# Designing a minibinder against a DUF4124 domain-containing protein

The target is a DUF4124 domain-containing protein from Pseudomonadota, possibly a single domain of it.

Target sequence: MKLPTLLLVNALAGFASLSFAADDPRCLAEYKAEEARIMRDAGQAAKTNPPGRDLKAQQQIMTPVHDALKAASEKAENCNREARAAAYRDNRAAIDLRTRQCTEKADRQLDELRKRSGGRAELSRDEQIARRSGEDRILDERMDCLRKVQ

Starting binder sequence: MSEEDKEFFKEFVKENKKKGYPIRDQRNLAKLQIQMMKAAAGDDEDFDPDELMDLFEELVKED

The two are predicted to dock like this:
């Protein structure tokens, strides 16, 4: 299914793939295995005790099957929510790490530049301009690094 | 395919649709229903499960 809007219309219950549109593949596989198990068991039970051609008797068989399918859907929805929450936590940790790497790299580069340059009172005008230019370059690189975080 | 069987199947599908079941569940229940009807039909060569599944897909395709 290519339309995530199916999740947004789950109240209509007619868009079965909505709960799986961006779903974790493990959650989907577990749902399909449970669905197959439910249908196999229902088919086997029907062979053992056939209901005949009575619509009411057939509906009595179908109600618990649907209840099981609904429970499987709810379990899959919970699985998807947990997978999305885990992905969010992992993504946030990765963003924090990359941000820290950007700032620590720039801090080291600035430290090295300032140590090589010595104190400001010891620099010529040309040396002060060069030091300022180097600092600006390092800060620009930090900004570019931070823009790539996401 | 027997018209009586088709009408019985249509009634079953309409009842599930009225209950508001998700279409995936309606499809699974239709397959189970066809399985039960096939077991009741035995070796009746006129019984056509694929025709009933096509009928299901037509019935749920409406708006």
């Amino acid at each position: 299914m290519k339309l995530p809007t199916l999740l947004l219309v789950n109240a209509l219950a007619g868009f079965a793939s909505l709960s799986f549109a961006a779903d974790d593949p493990r959650c989907l596989a577990e749902y399909k295995a449970e669905e197959a198990r439910i249908m196999r068991d229902a088919g086997q039970a029907a062979k053992t005790n056939p209901p005949g051609r009575d619509l009411k008797a057939q509906q009595q068989i179908m109600t618990p099957v649907h209840d099981a399918l609904k429970a499987a859907s709810e379990k899959a929805e919970n699985c998807n929510r947990e997978a999305r929450a885990a992905a969010y936590r992992d993504n946030r940790a990765a963003i924090d790490l990359r941000t820290r790497q950007c700032t620590e790299k720039a801090d080291r580069q600035l430290d090295e530049l300032r140590k090589r340059s010595g104190g400001r009172a010891e620099l010529s005008r040309d040396e002060q301009i060069a030091r300022r230019s180097g600092e600006d370059r390092i800060l620009d690189e930090r900004m570019d690094c931070l823009r790539k975080v996401q | 395919m027997s018209e009586e069987d088709k009408e019985f199947f249509k009634e079953f599908v309409k009842e599930n649709k009225k209950k508001g079941y998700p279409i995936r569940d309606q499809r699974n229940l239709a397959k189970l229903q066809i399985q039960m009807m096939k077991a009741a039909a035995g070796d009746d060569e006129d019984f056509d499960p694929d025709e009933l599944m096509d009928l299901f897909e037509e019935l749920v395709k409406e708006d």

All structures and effects on binding here are computed predictions, not measurements.

## The first helix

Mutant 1: Phe8, in the binder's first helix, rests against target Arg53, Leu55 and Gln58. What does Phe8 to Leu do?

Result: The mutant is predicted to bind far more weakly, so the starting binder remains the working design. Leu8 reaches only target Leu55, although binder Leu29 gains contact with target His66. The broad aromatic ring probably covers a surface that leucine cannot span.

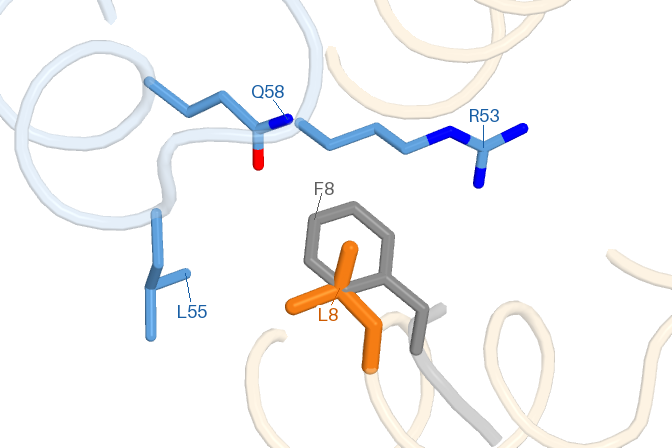
Phe8 to Leu beside target Arg53, Leu55 and Gln58, with the old side chain gray, the new one orange and target residues blue. Each close-up shows one of several predicted models, with close polar atoms joined by dashes; the text counts only contacts that most of the models share.

Mutant 2: Glu3, earlier in that helix, has no lasting contact with the target. What follows from reversing its charge with Glu3 to Lys?

Result: Predicted binding is about the same, and the substitution is not kept. Lys3 finds no steady partner either, which may be why the charge matters little.

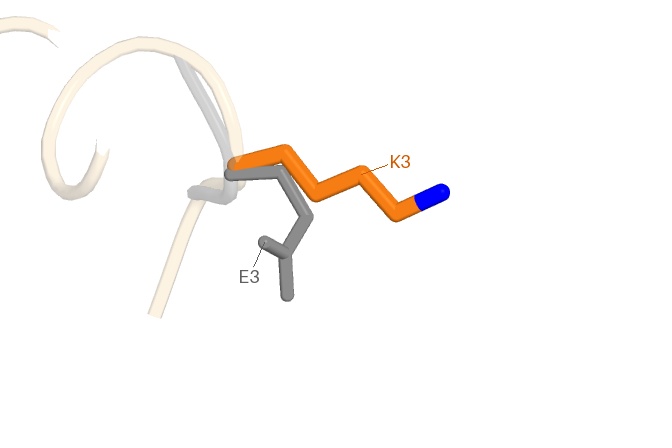
Glu3 to Lys, with the old binder overlaid on the new pose and no target residue near enough to draw.

## Contacts across both helices

Mutant 3: Arg24, in the binder's second helix, lies against target Tyr31 and forms a salt bridge with target Glu35. How does Arg24 to Ser fare?

Result: This version is predicted to bind more weakly and is set aside. Both contacts disappear, presumably because serine is too short to reach and has no charge to pair with the glutamate.

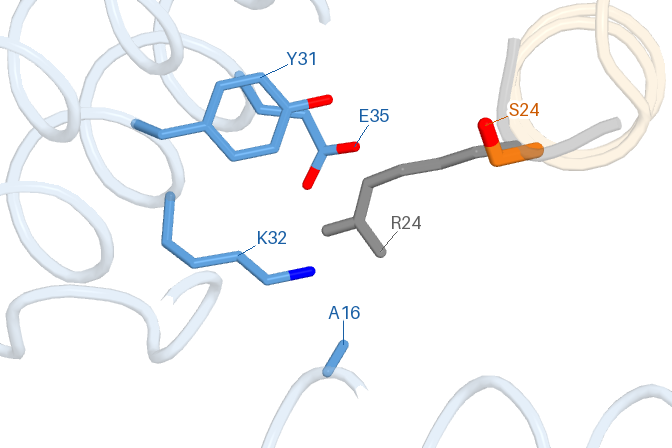
Arg24 to Ser, with target Ala16, Tyr31, Lys32 and Glu35.

Mutant 4: In the first helix, Asp5 forms a salt bridge with target Arg53, and Phe12 touches target Gln59 and Met62. In the second, Asn28 hydrogen-bonds to target Glu35 and touches target Met39. What happens with Asp5 to Gln, Phe12 to Met and Asn28 to Leu together?

Result: The combination is predicted to bind more tightly and becomes the working design. Gln5 only grazes target Arg53, Met12 spreads over target Leu55, Gln58, Gln59 and Met62, and Leu28 meets target Glu35, Met39 and Leu69. Binder Phe8 gains target Asp54, while binder Leu32 loses target Met62. Broader packing may outweigh the lost polar bonds, but no single substitution can take the credit.

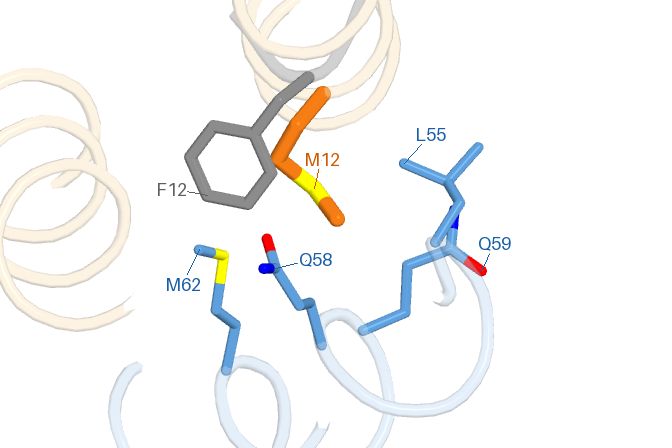
Phe12 to Met, with target Leu55, Gln58, Gln59 and Met62.

Mutant 5: Asp25, in the second helix, hydrogen-bonds to target His66 and sits against both it and target Leu69. What is the effect of Asp25 to Asn?

Result: With asparagine, the binder is predicted to bind more tightly, and the substitution is carried forward. Asn25 makes the same contacts and binder Arg24 loses target Tyr31, so the contacts do not explain the gain. A neutral amide may be easier to bury than a charged carboxylate.

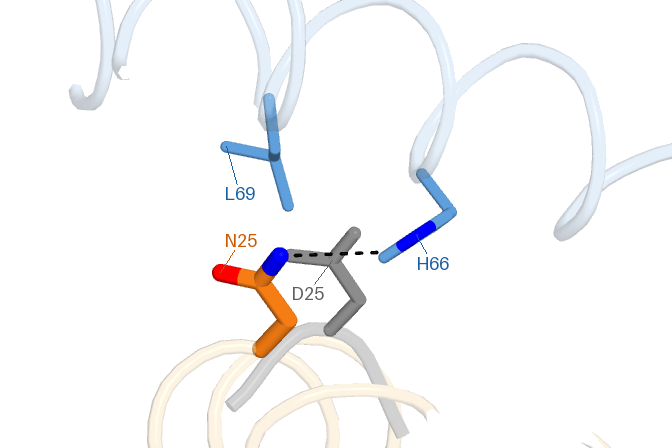
Asp25 to Asn, with target His66 and Leu69.

Mutant 6: Binder Met12 now touches target Leu55, Gln59 and Met62, and Arg24 pairs with target Glu35 near the like-charged target Lys32. Met36, in the second helix, lies on target Ala46, Pro51, Gln58 and Ile61. What comes of Met12 to Lys, Arg24 to Lys and Met36 to Val?

Result: The mutant is predicted to bind far more weakly and is dropped. It cannot be placed reliably on the target, so its contacts are unknown. A charge beside nonpolar residues or a shorter reach at 24 or 36 could each contribute.

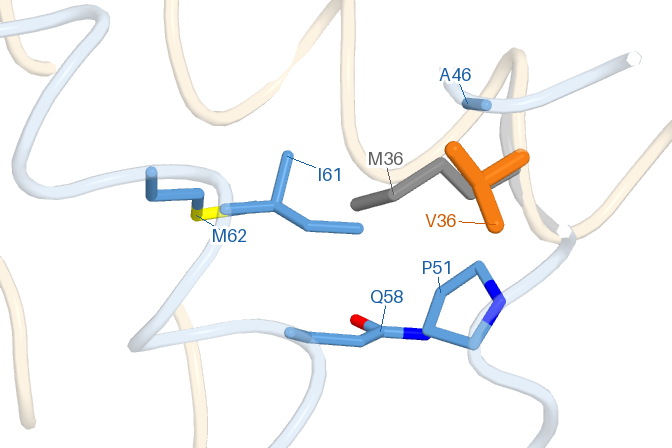
Met36 to Val, overlaid on the earlier design's pose, with target Ala46, Pro51, Gln58, Ile61 and Met62.

Mutant 7: Binder Asn25 hydrogen-bonds to target His66 and lies against it and target Leu69. What does Asn25 to Val change?

Result: Much weaker binding is predicted, so Asn25 stays. Valine retains only target Leu69. Both aspartate and asparagine bond to the histidine, which suggests that this position needs a hydrogen-bonding side chain.

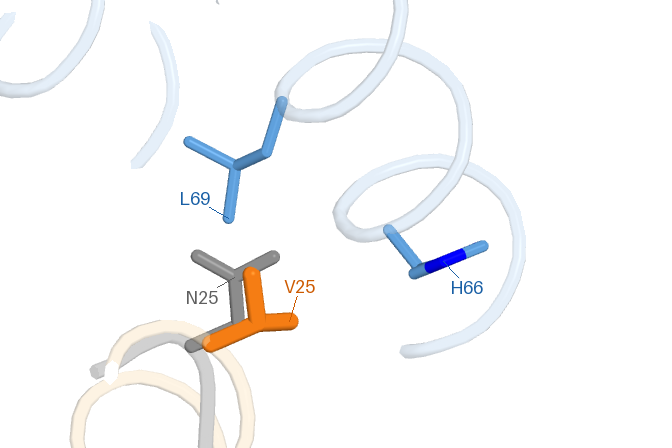
Asn25 to Val, with target His66 and Leu69.

Mutant 8: Binder Met12 still lies on target Leu55, Gln59 and Met62, Arg24 pairs with target Glu35, and Met36 covers the patch around target Pro51. How do Met12 to Phe, Arg24 to Glu and Met36 to Phe fare together?

Result: This binder is predicted to bind far more weakly, leaving the working design unchanged. Phe12 keeps methionine's partners, Phe36 trades target Gln58 for Met62, and Glu24 loses the salt bridge and touches target Leu18. Binder Lys19 gains a hydrogen bond to target Gln59, and Leu32 regains target Met62. Repulsion from target Glu35 is a plausible cause, though either ring may share the blame.

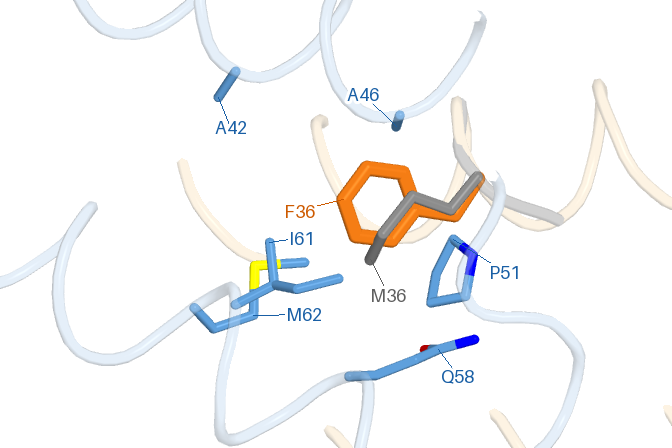
Met36 to Phe, with target Ala42, Ala46, Pro51, Gln58, Ile61 and Met62.

## Around target Leu55, Met62 and Met39

Mutant 9: Binder Met12 contacts target Leu55, Gln59 and Met62. What happens when Met12 to Gly removes the side chain?

Result: The mutant is predicted to bind more tightly and takes over as the working design. Gly12 merely brushes target Leu55 and Gln59, but binder Asn16 and Lys19 both gain hydrogen bonds to that glutamine. Removing bulk may let the first helix settle where these polar groups can reach it.

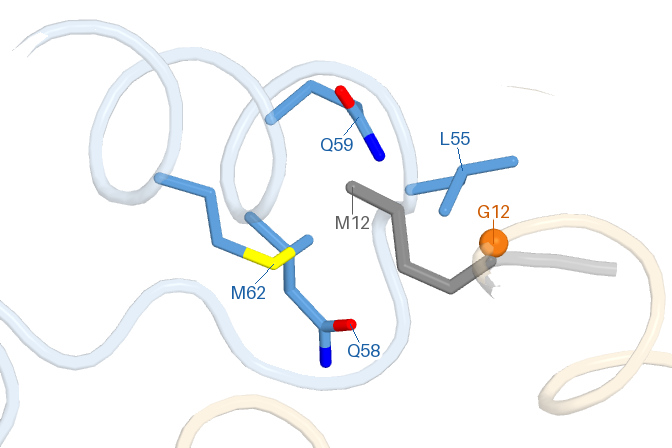
Met12 to Gly, with target Leu55, Gln58, Gln59 and Met62.

Mutant 10: Next door in the first helix, Glu11 has only a glancing contact with target Leu55. What about Glu11 to Pro?

Result: Predicted to bind far more weakly, this mutant is discarded. No dependable bound arrangement emerges. Proline lacks the backbone hydrogen that a helix uses for bonding, so it probably distorts the segment carrying binder Phe8.

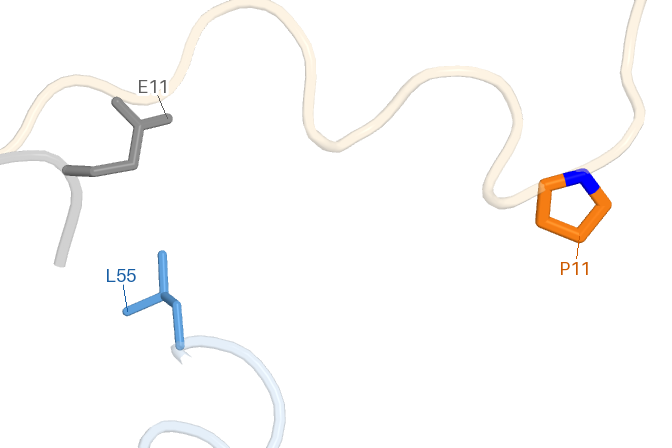
Glu11 to Pro, overlaid on the earlier design's pose, with target Leu55.

Mutant 11: Binder Gly12 skims target Leu55 and Gln59. In the second helix, Leu29 rests on target Met62 and Val65, and Leu32 on target Ala42. What do Gly12 to Val, Leu29 to Tyr and Leu32 to Lys do?

Result: Together they give a binder predicted to bind much more weakly, and none is kept. Its position on the target is uncertain. Crowding at 12 or 29, or a charge facing nonpolar surface at 32, could be responsible.

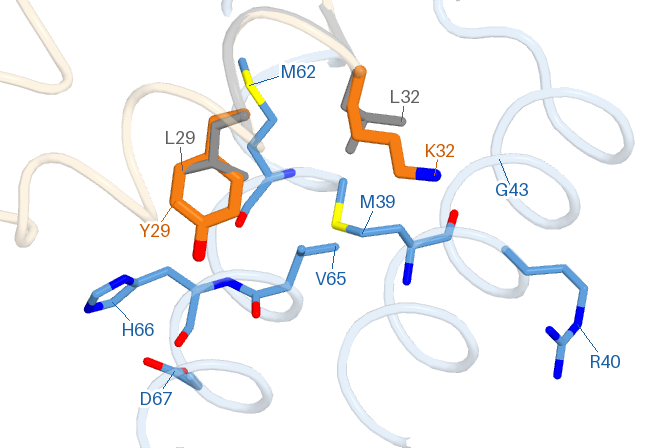
Leu32 to Lys and Leu29 to Tyr, overlaid on the earlier design's pose, with target residues including Met39, Met62, Val65 and His66.

Mutant 12: Binder Leu28 touches target Glu35, Met39 and Leu69. What follows when Leu28 to Asn restores the starting residue?

Result: Predicted binding is essentially unchanged, and Leu28 stays. Asn28 hydrogen-bonds to target Glu35 and keeps target Met39. Binder Arg24 regains target Tyr31 and is no longer close to target Lys32, while Leu32 picks up target Val65. Polar bonding and nonpolar packing seem to trade evenly here.

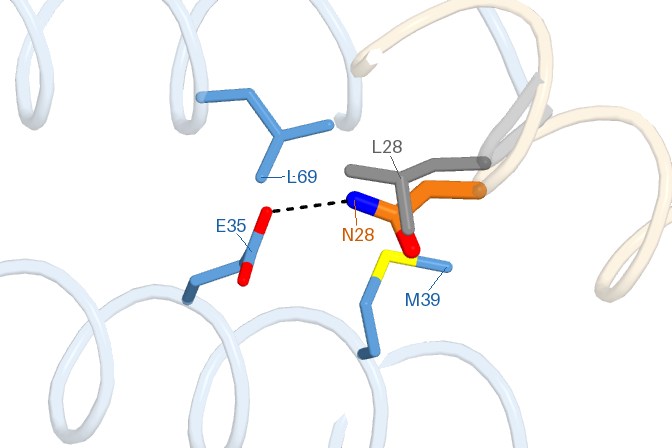
Leu28 to Asn, with target Glu35, Met39 and Leu69.

Mutant 13: Binder Gly12 hardly reaches target Leu55 and Gln59. How does Gly12 to Tyr fare?

Result: The tyrosine version is predicted to bind far more weakly, so glycine remains. Tyr12 lies on target Leu55 and Met62, but binder Gln33, Met36 and Ala40 lose target Met62, Ile61 and Gly52, respectively. The large ring may prop the second helix away from the target.

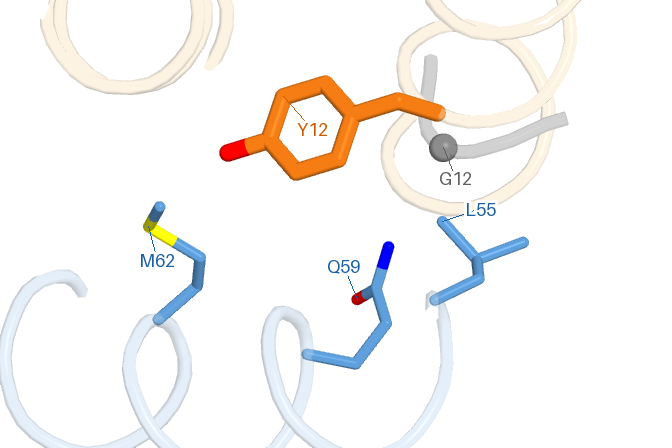
Gly12 to Tyr, with target Leu55, Gln59 and Met62.

## The connecting loop and the end of the second helix

Mutant 14: Pro22, in the loop between these binder helices, lightly touches target His66. What is the effect of Pro22 to Lys?

Result: The mutant is predicted to bind much more weakly and is not adopted. Its placement is too uncertain for contacts to explain why. Proline's rigidity may help the loop hold the helices in position.

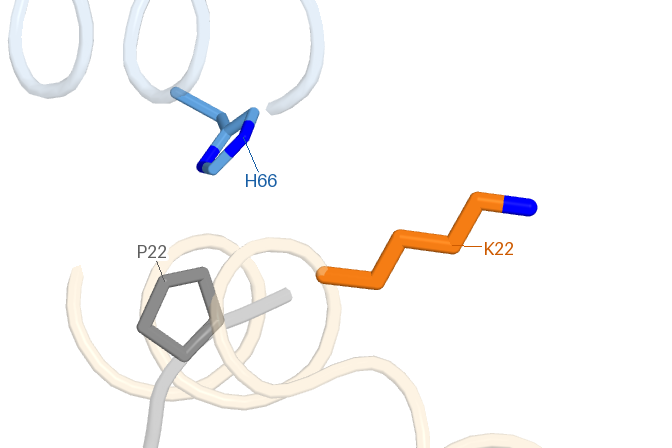
Pro22 to Lys, overlaid on the earlier design's pose, with target His66.

Mutant 15: Binder Met36 now nestles among target Ala46, Pro51, Gln58, Ile61 and Met62. What does Met36 to Glu do?

Result: Weaker binding is predicted, and methionine is retained. Glu36 keeps target Ala46 and Pro51 and hydrogen-bonds to target Gln58, but loses the other two partners. Binder Glu15 and Gln33 gain packing against target Gln59 and Gln58, respectively, while Ala40 loses target Gly52. These gains probably cannot repay the cost of putting a charge in a largely nonpolar patch.

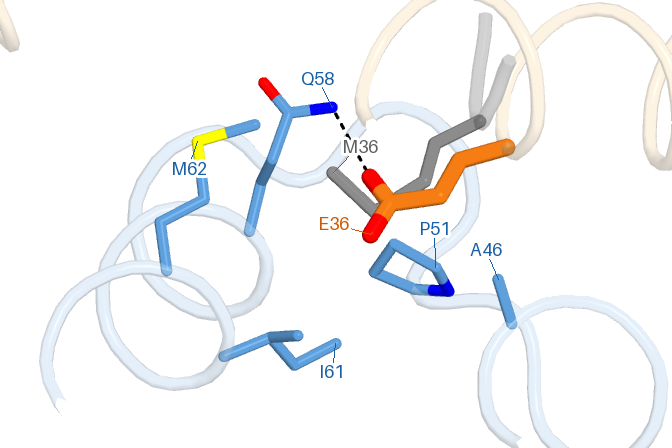
Met36 to Glu, with target Ala46, Pro51, Gln58, Ile61 and Met62.

Mutant 16: Binder Leu32 touches target Ala42, Gln33 hydrogen-bonds to target Gln58 and touches target Met62, and Met36 occupies the patch just described. What comes of Leu32 to Val, Gln33 to Leu and Met36 to Phe?

Result: The combination is predicted to bind far more weakly and is left behind. Val32 meets target Met39, Ala42 and Met62, Leu33 touches target Gln58 and Met62 without the hydrogen bond, and Phe36 keeps methionine's partners. Binder Ala40 loses target Gly52. The missing bond, the rigid ring or valine's poorer fit to a helix could each matter.

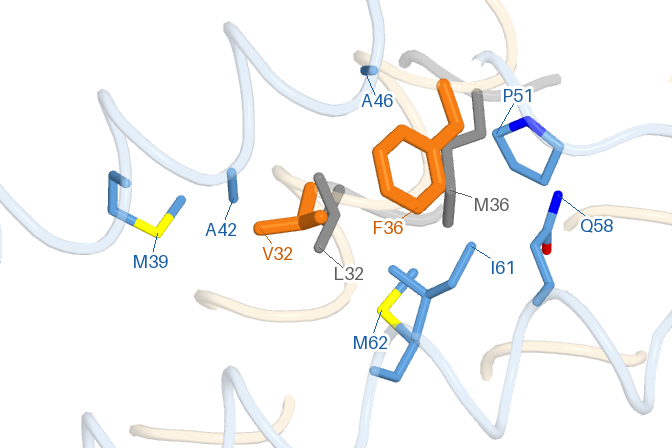
Met36 to Phe and Leu32 to Val, with target Met39, Ala42, Ala46, Pro51, Gln58, Ile61 and Met62.

Mutant 17: Ala40, late in the second helix, sits against target Gly52. What happens with Ala40 to Lys?

Result: The mutant is predicted to bind about as tightly as the working design, which keeps alanine. Lys40 touches target Pro50 and Gly52. Binder Glu4 gains a salt bridge with target Arg53, Glu15 meets target Gln59, and Leu32 meets target Val65. The contacts do not explain why these additions bring no clear benefit.

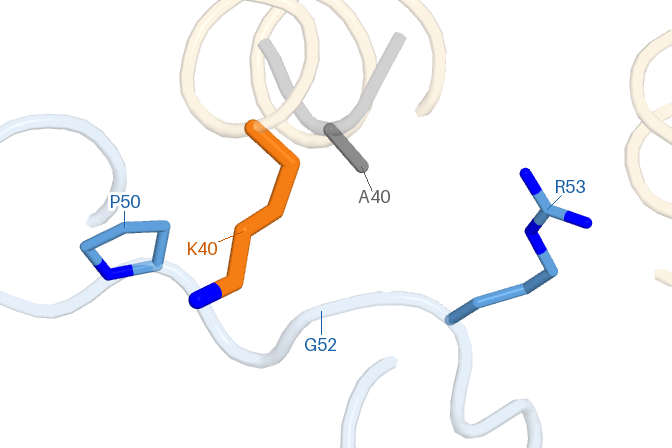
Ala40 to Lys, with target Pro50, Gly52 and Arg53.

## The whole interface

The best design is mutant 9, which is predicted to bind far more tightly than the start and has a confidently modelled interface. It carries Asp5 to Gln, Phe12 to Gly (by way of Met), Asp25 to Asn and Asn28 to Leu.

Final binder sequence: MSEEQKEFFKEGVKENKKKGYPIRNQRLLAKLQIQMMKAAAGDDEDFDPDELMDLFEELVKED

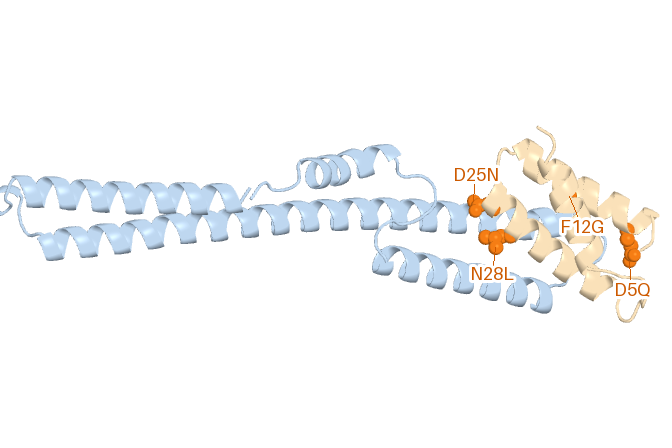
The final complex, with the target pale blue, the binder pale orange and side chains that differ from the start as orange spheres.

On the binder's first helix, the predictions favor an aromatic ring at 8, against target Arg53, Leu55 and Gln58. They also favor glycine at 12, with binder Asn16 and Lys19 bonding to target Gln59.

On the second helix, they favor arginine at 24 for target Glu35, a neutral hydrogen-bonding amide at 25 for target His66, and flexible, nonpolar methionine at 36. Binder Leu29, Leu32 and Gln33 look worth keeping, although they are changed only in combinations. Position 28 accepts leucine or asparagine, and positions 3 and 40 tolerate lysine.

The predictions argue against leucine at 8, a bulky tyrosine at 12, serine at 24, valine at 25 and a negative charge at 36. They also disfavor adding proline at 11 or replacing it with lysine at 22, two positions that scarcely meet the target but probably shape the binder's backbone.